A tyrosine on a helix of the EthD protein from Caballeronia cordobensis, together with a nearby leucine and isoleucine, offered a hydrophobic patch to a 91-residue minibinder. Every structure and binding effect here was computed rather than measured, and could be mistaken.

Our target, EthD, read: MKATYVKRIGLLRRKAGMSDQEFLDHWLNVHAELGRKLPKLRRYAVNFVDRTRFPQFGWDGFSELWFDSEEDLIASYGSAEANELMADVPNFTTEIAPLVALEFPVVGI

The starting binder, our first incumbent, read: FSSPADRESFLKEMRETLAVLAKIRDKLKATGDHKQALADVLRYIIENVTKPRRAAALIKVAGEVLKAGGKLTADEIFEKYKKALEELLKQ

Backbone model:
């Protein structure tokens, strides 16, 4: 079984004082619009976590960004588009837990 | 900073980041491979940096280094990253 994509995942903690609506609105309507511009990006998803249901998890959600290879991911993050994207992160978050994963689809090829 | 513990945590993370960047600097000195050195810095940032202001500052410097096209020495590149991190401490 071989990996289809390399996936960058970022678990996010919201900036202090933001409501759920404020956090998700900024994430979807400002941040994700910058993220869609990343070169070589194949797929992009935002995952909001309901903290009232999962209080011990400690994160407000996570992003998923798909690339054909780790080389493409790294090159993408050297772009002007990545600079704009990363400059926005402090506007709505206080912490990122970064991950890079290999995706092996099991169902839905 | 909101507390002495927050400042100490920031300083510890900054020292760790500078140690990684110094290893990349030393490798760049030994190999002359500016393309690989930039890729090594970007990989470090996207896989390890948890503080948004620090990630943003480092990515901005990486873009400046890319634009320089190999015209900066390994020491000059390291100092650009170090200066950017030090500016975050003043805030």
């Amino acid at each position: 079984m071989k990996a289809t994509y390399v996936k960058r995942i970022g678990l996010l903690r919201r900036k202090a004082g933001m409501s759920d609506q404020e956090f998700l609105d900024h994430w979807l309507n400002v941040h994700a619009e910058l993220g869609r511009k990343l070169p070589k990006l194949r797929r992009y998803a935002v995952n909001f976590v309901d903290r009232t249901r999962f209080p011990q998890f400690g994160w407000d959600g996570f992003s998923e960004l798909w690339f054909d290879s780790e080389e493409d991911l790294i090159a993408s993050y050297g772009s002007a588009e990545a600079n704009e994207l990363m400059a926005d992160v402090p506007n709505f978050t206080t912490e990122i837990a970064p991950l890079v994963a290999l995706e092996f689809p099991v169902v839905g090829i | 900073f909101s507390s002495p513990a927050d400042r100490e945590s920031f300083l510890k993370e900054m020292r760790e980041t500078l140690a990684v960047l110094a290893k990349i600097r030393d490798k760049l000195k030994a190999t002359g491979d500016h393309k690989q050195a930039l890729a090594d810095v970007l990989r470090y940032i996207i896989e390890n940096v948890t503080k948004p202001r620090r990630a943003a500052a480092l990515i901005k410097v990486a873009g400046e280094v890319l634009k320089a096209g190999g015209k900066l020495t390994a020491d000059e590149i390291f100092e650009k990253y170090k200066k950017a991190l030090e500016e975050l401490l003043k805030q």

We began with the binder's Glu47 to Gln and Ala55 to Glu. Swapped into the incumbent, these substitutions impaired predicted binding. Gln47, on helix 2, replaced a repulsion from the target's Glu70 with a hydrogen bond but left its Val100. Glu55, on helix 3, formed a salt bridge with target Arg8, though burying a charge against target Met86 may have cost more.

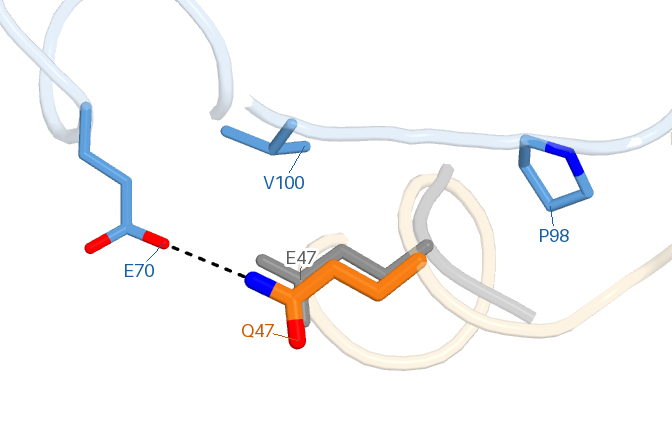
Glu47 to Gln near target Glu70, Pro98 and Val100, with the old side chain gray, the new orange and target residues blue. Here and below, any dashes link polar atoms that lie close in one sampled model; some don't hold up in repeat predictions, and the text doesn't count them.

Next came Pro52 to Trp with Ala56 to Leu, both on helix 3. Think of them as a large predicted downgrade. Pro52 had nestled against the target's Val89, Pro90 and Thr93 through Glu95, and the mutant could not be placed reliably. Perhaps there was no room for the added bulk.

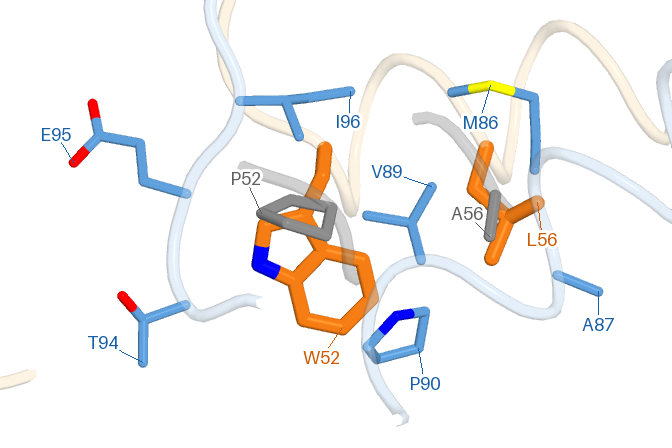
Pro52 to Trp and Ala56 to Leu, near target Met86, Val89 and Pro90.

For Ile46 to Leu with Ile59 to Phe, the predicted effect on affinity was detrimental. Leu46 kept the target's Tyr77 and reached its Arg8 but lost its Leu73 and Ile74, while Phe59 traded target Asn83 for Tyr77. Both positions stayed hydrophobic, which suggested that shape mattered.

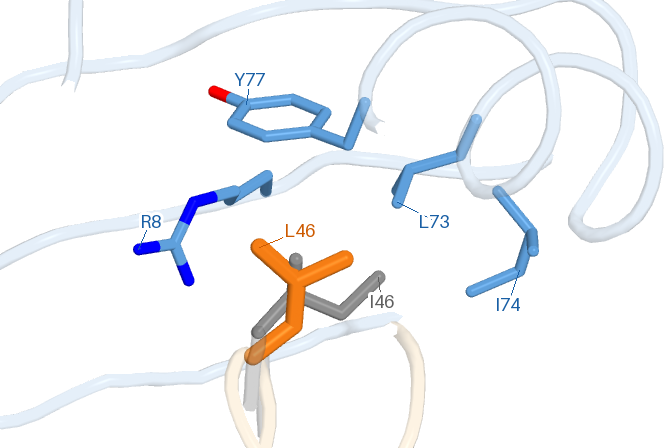
Ile46 to Leu among target Arg8, Leu73, Ile74 and Tyr77.

Judged against the incumbent, Asn48 to Tyr with Ala56 to Leu conferred greatly diminished predicted binding. Asn48 had only grazed the target's Pro98, and Ala56 its Met86, Ala87 and Pro90. No dependable complex emerged, so crowding remained a guess.

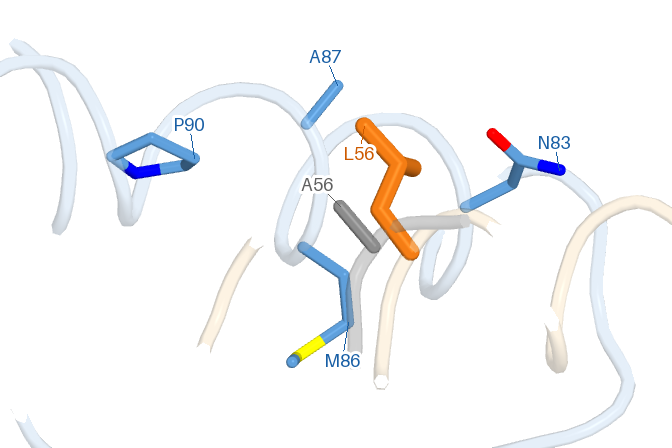
Ala56 to Leu beside target Asn83, Met86, Ala87 and Pro90.

For the mutant carrying Leu42 to Tyr and Arg43 to Tyr, computed affinity fell sharply. Leu42 had rested on the target's Ile74, Tyr77 and Gly78, while Arg43 paired with its Glu70. The new arrangement was uncertain, but tyrosines could not supply that charge and may have been too bulky.

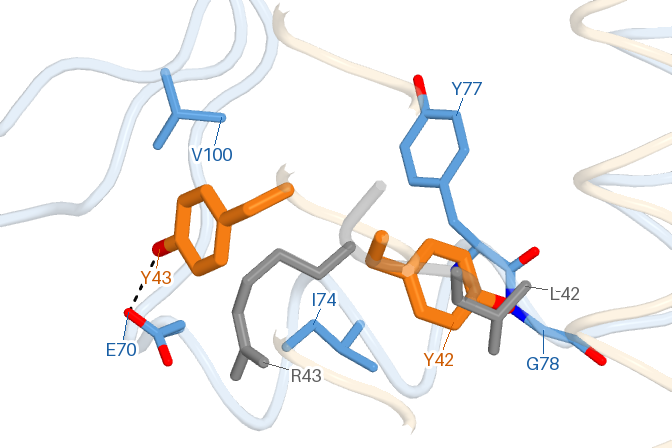
Leu42 to Tyr and Arg43 to Tyr, near target Glu70, Ile74 and Tyr77.

The mutant with Ile46 to Thr and Pro52 to Leu was predicted to bind far less strongly. It found no convincing position on the target. A smaller, polar residue at 46 and the loss of proline's rigid ring plausibly disturbed separate packing sites.

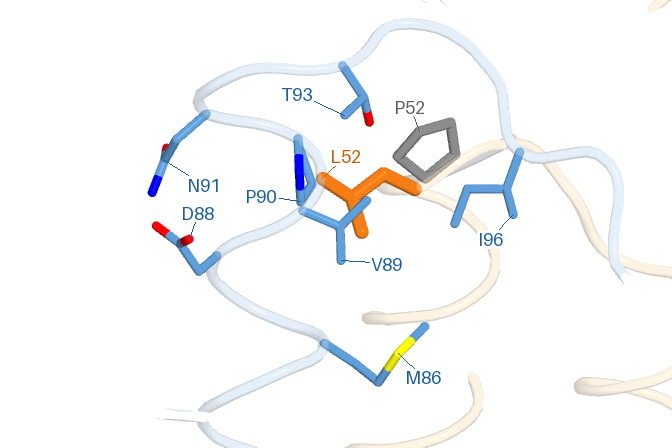
Pro52 to Leu, laid onto the incumbent's pose, near target Val89, Pro90 and Ile96.

Swapped into the incumbent's loop, Thr50 to Phe and Lys51 to Asn severely impaired modelled binding. Phe50 kept the backbone hydrogen bond to the target's Ile96 and added packing against its Ala97 and Pro98. Asn51, however, gave up the salt bridge to target Glu95, which may have outweighed those gains.

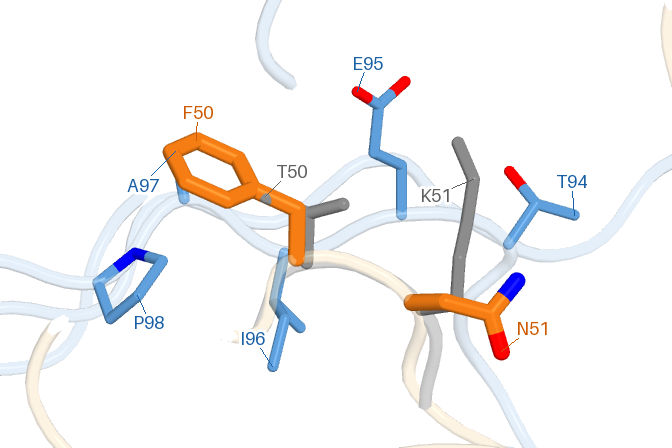
Thr50 to Phe and Lys51 to Asn, along target Thr94 through Pro98.

Then came Leu42 to Met with Ala55 to Leu. Think of this pair as roughly neutral for predicted binding, so the incumbent stayed. Leu55 reached the target's Met86 and Ile96, but Met42 lost its Gly78, and the binder's Arg43 and Ile46 slipped off target Ile74. Gains and losses apparently cancelled.

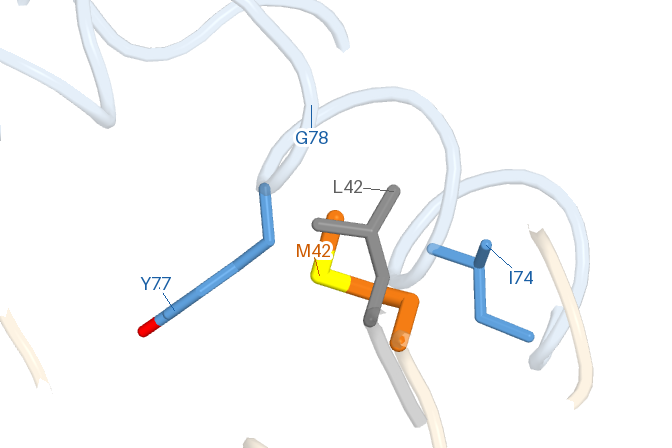
Leu42 to Met beside target Ile74, Tyr77 and Gly78.

With Ile46 to Lys and Glu47 to Gln, the expected effect on affinity was strongly detrimental. There was no trustworthy structure to inspect, but a charge facing the target's Leu73, Ile74 and Tyr77 seemed a likely burden, since burying it means stripping away its water.

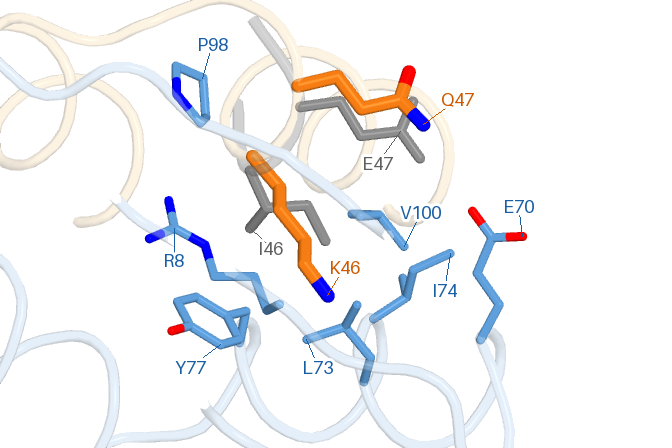
Ile46 to Lys and Glu47 to Gln, laid onto the incumbent's pose, near target Glu70, Leu73 and Tyr77.

Judged against the incumbent, Leu42 to Val with Glu47 to Pro gave much weaker predicted binding. The complex was left unresolved. Valine may have fallen short of the hydrophobic patch, and proline, lacking a backbone amide hydrogen, may have distorted helix 2.

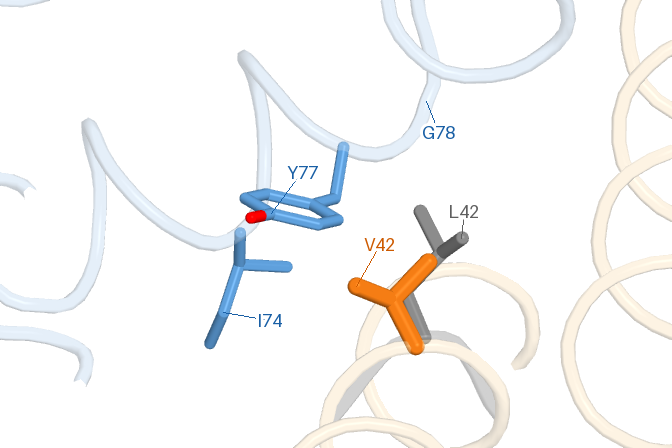
Leu42 to Val, laid onto the incumbent's pose, beside target Ile74, Tyr77 and Gly78.

For Ala39 to Ser with Glu47 to Leu, predicted affinity fell steeply. Ser39 brushed the target's Ile74 as alanine had, and Leu47 kept target Val100 while removing the repulsion from target Glu70. The contacts did not explain the loss.

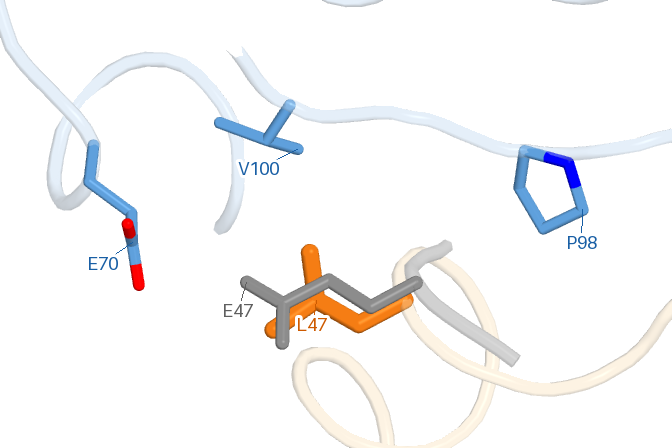
Glu47 to Leu near target Glu70, Pro98 and Val100.

The mutant with Met14 to Trp and Ala39 to Arg was predicted to bind more strongly, and became the incumbent. Arg39, on helix 2, lay against the target's Ile74, presumably using the long hydrocarbon stem that alanine and serine lack. Position 14, on helix 1, had no lasting target contact before or after, though tryptophan could have helped indirectly.

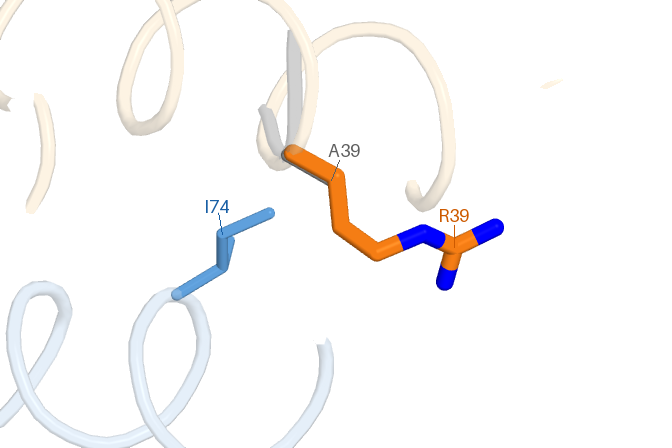
Ala39 to Arg beside target Ile74.

Swapped into that incumbent, Gly63 to Leu and Leu66 to Lys boosted predicted binding, and both were kept. Where glycine had made no stable contact, Leu63 met the target's Ser79, Ala80 and Asn83. Lys66 turned a glancing touch on target Gly78 into a hydrogen bond to its backbone. Together they seemed to extend helix 3's grip.

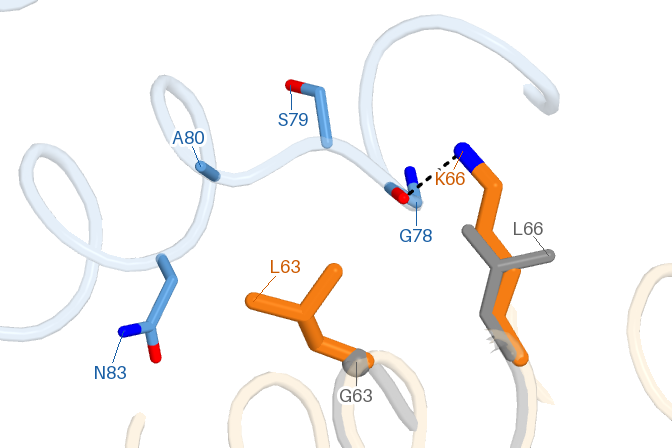
Gly63 to Leu and Leu66 to Lys, near target Gly78, Ser79, Ala80 and Asn83.

Arg43 to Ser with Lys51 to Glu followed. Think of it as a downgrade to predicted binding. The salt bridges to the target's Glu70 and Glu95 both vanished, suggesting that these acidic residues favored positive partners.

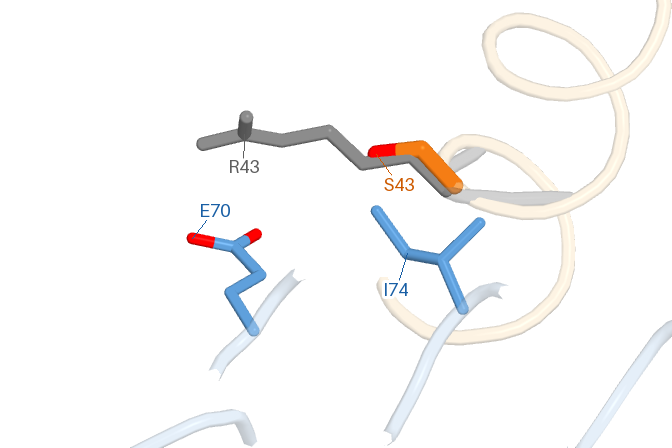
Arg43 to Ser near target Glu70 and Ile74.

From Glu47 to Asp with Ile59 to Thr, essentially no effect on affinity was expected, and the incumbent stood. The shorter Asp47 escaped the target's Glu70, while Thr59 lost its Tyr77 but kept its Asn83 and Met86. A new hydrogen bond from binder Thr50 to target Glu95 may have helped offset the lost packing.

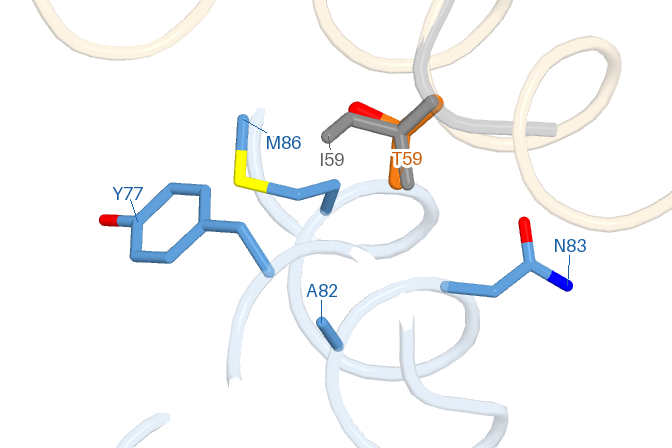
Ile59 to Thr among target Tyr77, Ala82, Asn83 and Met86.

Judged against the incumbent, Pro4 to Ser with Ile59 to Thr conferred improved predicted binding, and both were carried forward. Thr59 retained only the target's Met86, while binder Thr50 again bonded to target Glu95 and binder Ala56 settled against target Pro90. Position 4, on helix 1, never held the target. Similar shifts had accompanied the previous mutant, so contacts left the difference unexplained.

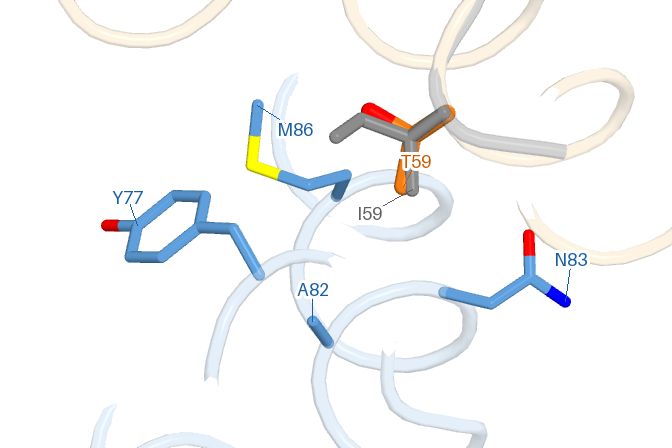
Ile59 to Thr with target Tyr77, Ala82, Asn83 and Met86.

For Glu47 to Asp with Ala56 to Leu, computed affinity fell far below the incumbent's. Leu56 lay against the target's Met86 and Ala87 instead of its Pro90, binder Thr50 lost its bond to target Glu95, and binder Pro52 left target Ile96. Leucine may have levered this region out of place: every mutant carrying Leu56 fared far worse, though it was never tested alone.

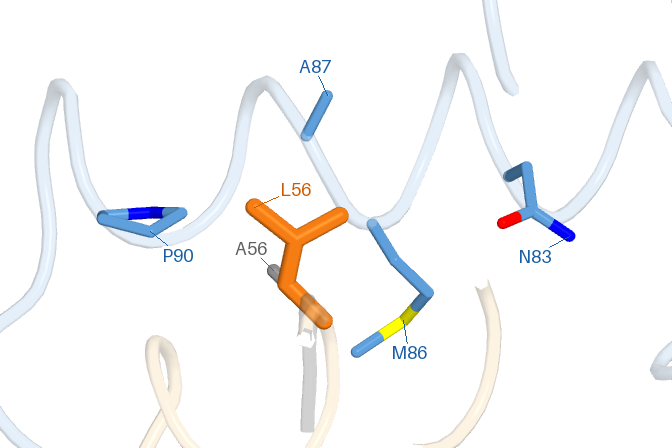
Ala56 to Leu near target Asn83, Met86, Ala87 and Pro90.

The best design overall thus carried Pro4 to Ser, Met14 to Trp, Ala39 to Arg, Ile59 to Thr, Gly63 to Leu and Leu66 to Lys. Its interface was modelled with confidence, and its predicted binding was far better than the starting binder's.

Its sequence read: FSSSADRESFLKEWRETLAVLAKIRDKLKATGDHKQALRDVLRYIIENVTKPRRAAALTKVALEVKKAGGKLTADEIFEKYKKALEELLKQ

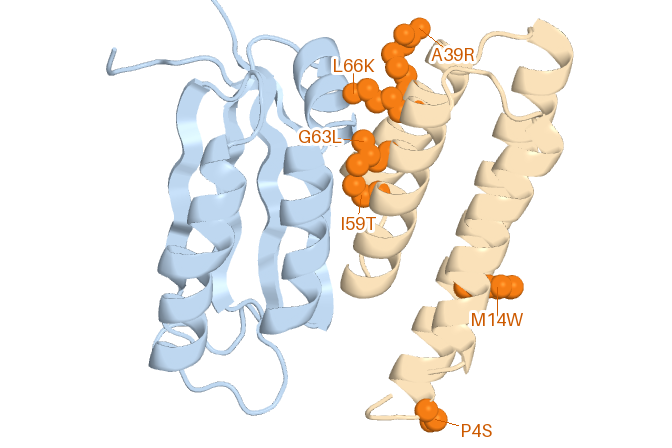
The final complex, with the target pale blue, the binder pale orange and side chains that differ from the start as orange spheres.

So what did this target want? Substitutions always came in pairs, so individual preferences remained inferences. On helix 2, the predictions favored aliphatic Leu42 and Ile46 against the target's Ile74 and Tyr77, a long side chain at 39, and a positive Arg43 facing target Glu70. Around the loop, they favored Thr50 bonded to the backbone of target Ile96, Lys51 paired with target Glu95, and compact Pro52 and Ala56 against target Pro90. Further along helix 3, they favored a modest, branched residue at 59, leucine at 63 and a hydrogen-bond donor at 66.

They disfavored bulk at binder positions 52 and 56, polarity at 46, proline at 47, and losing the positive charges at 43 and 51. Even removing Glu47's apparent repulsion from the target never came with a predicted gain.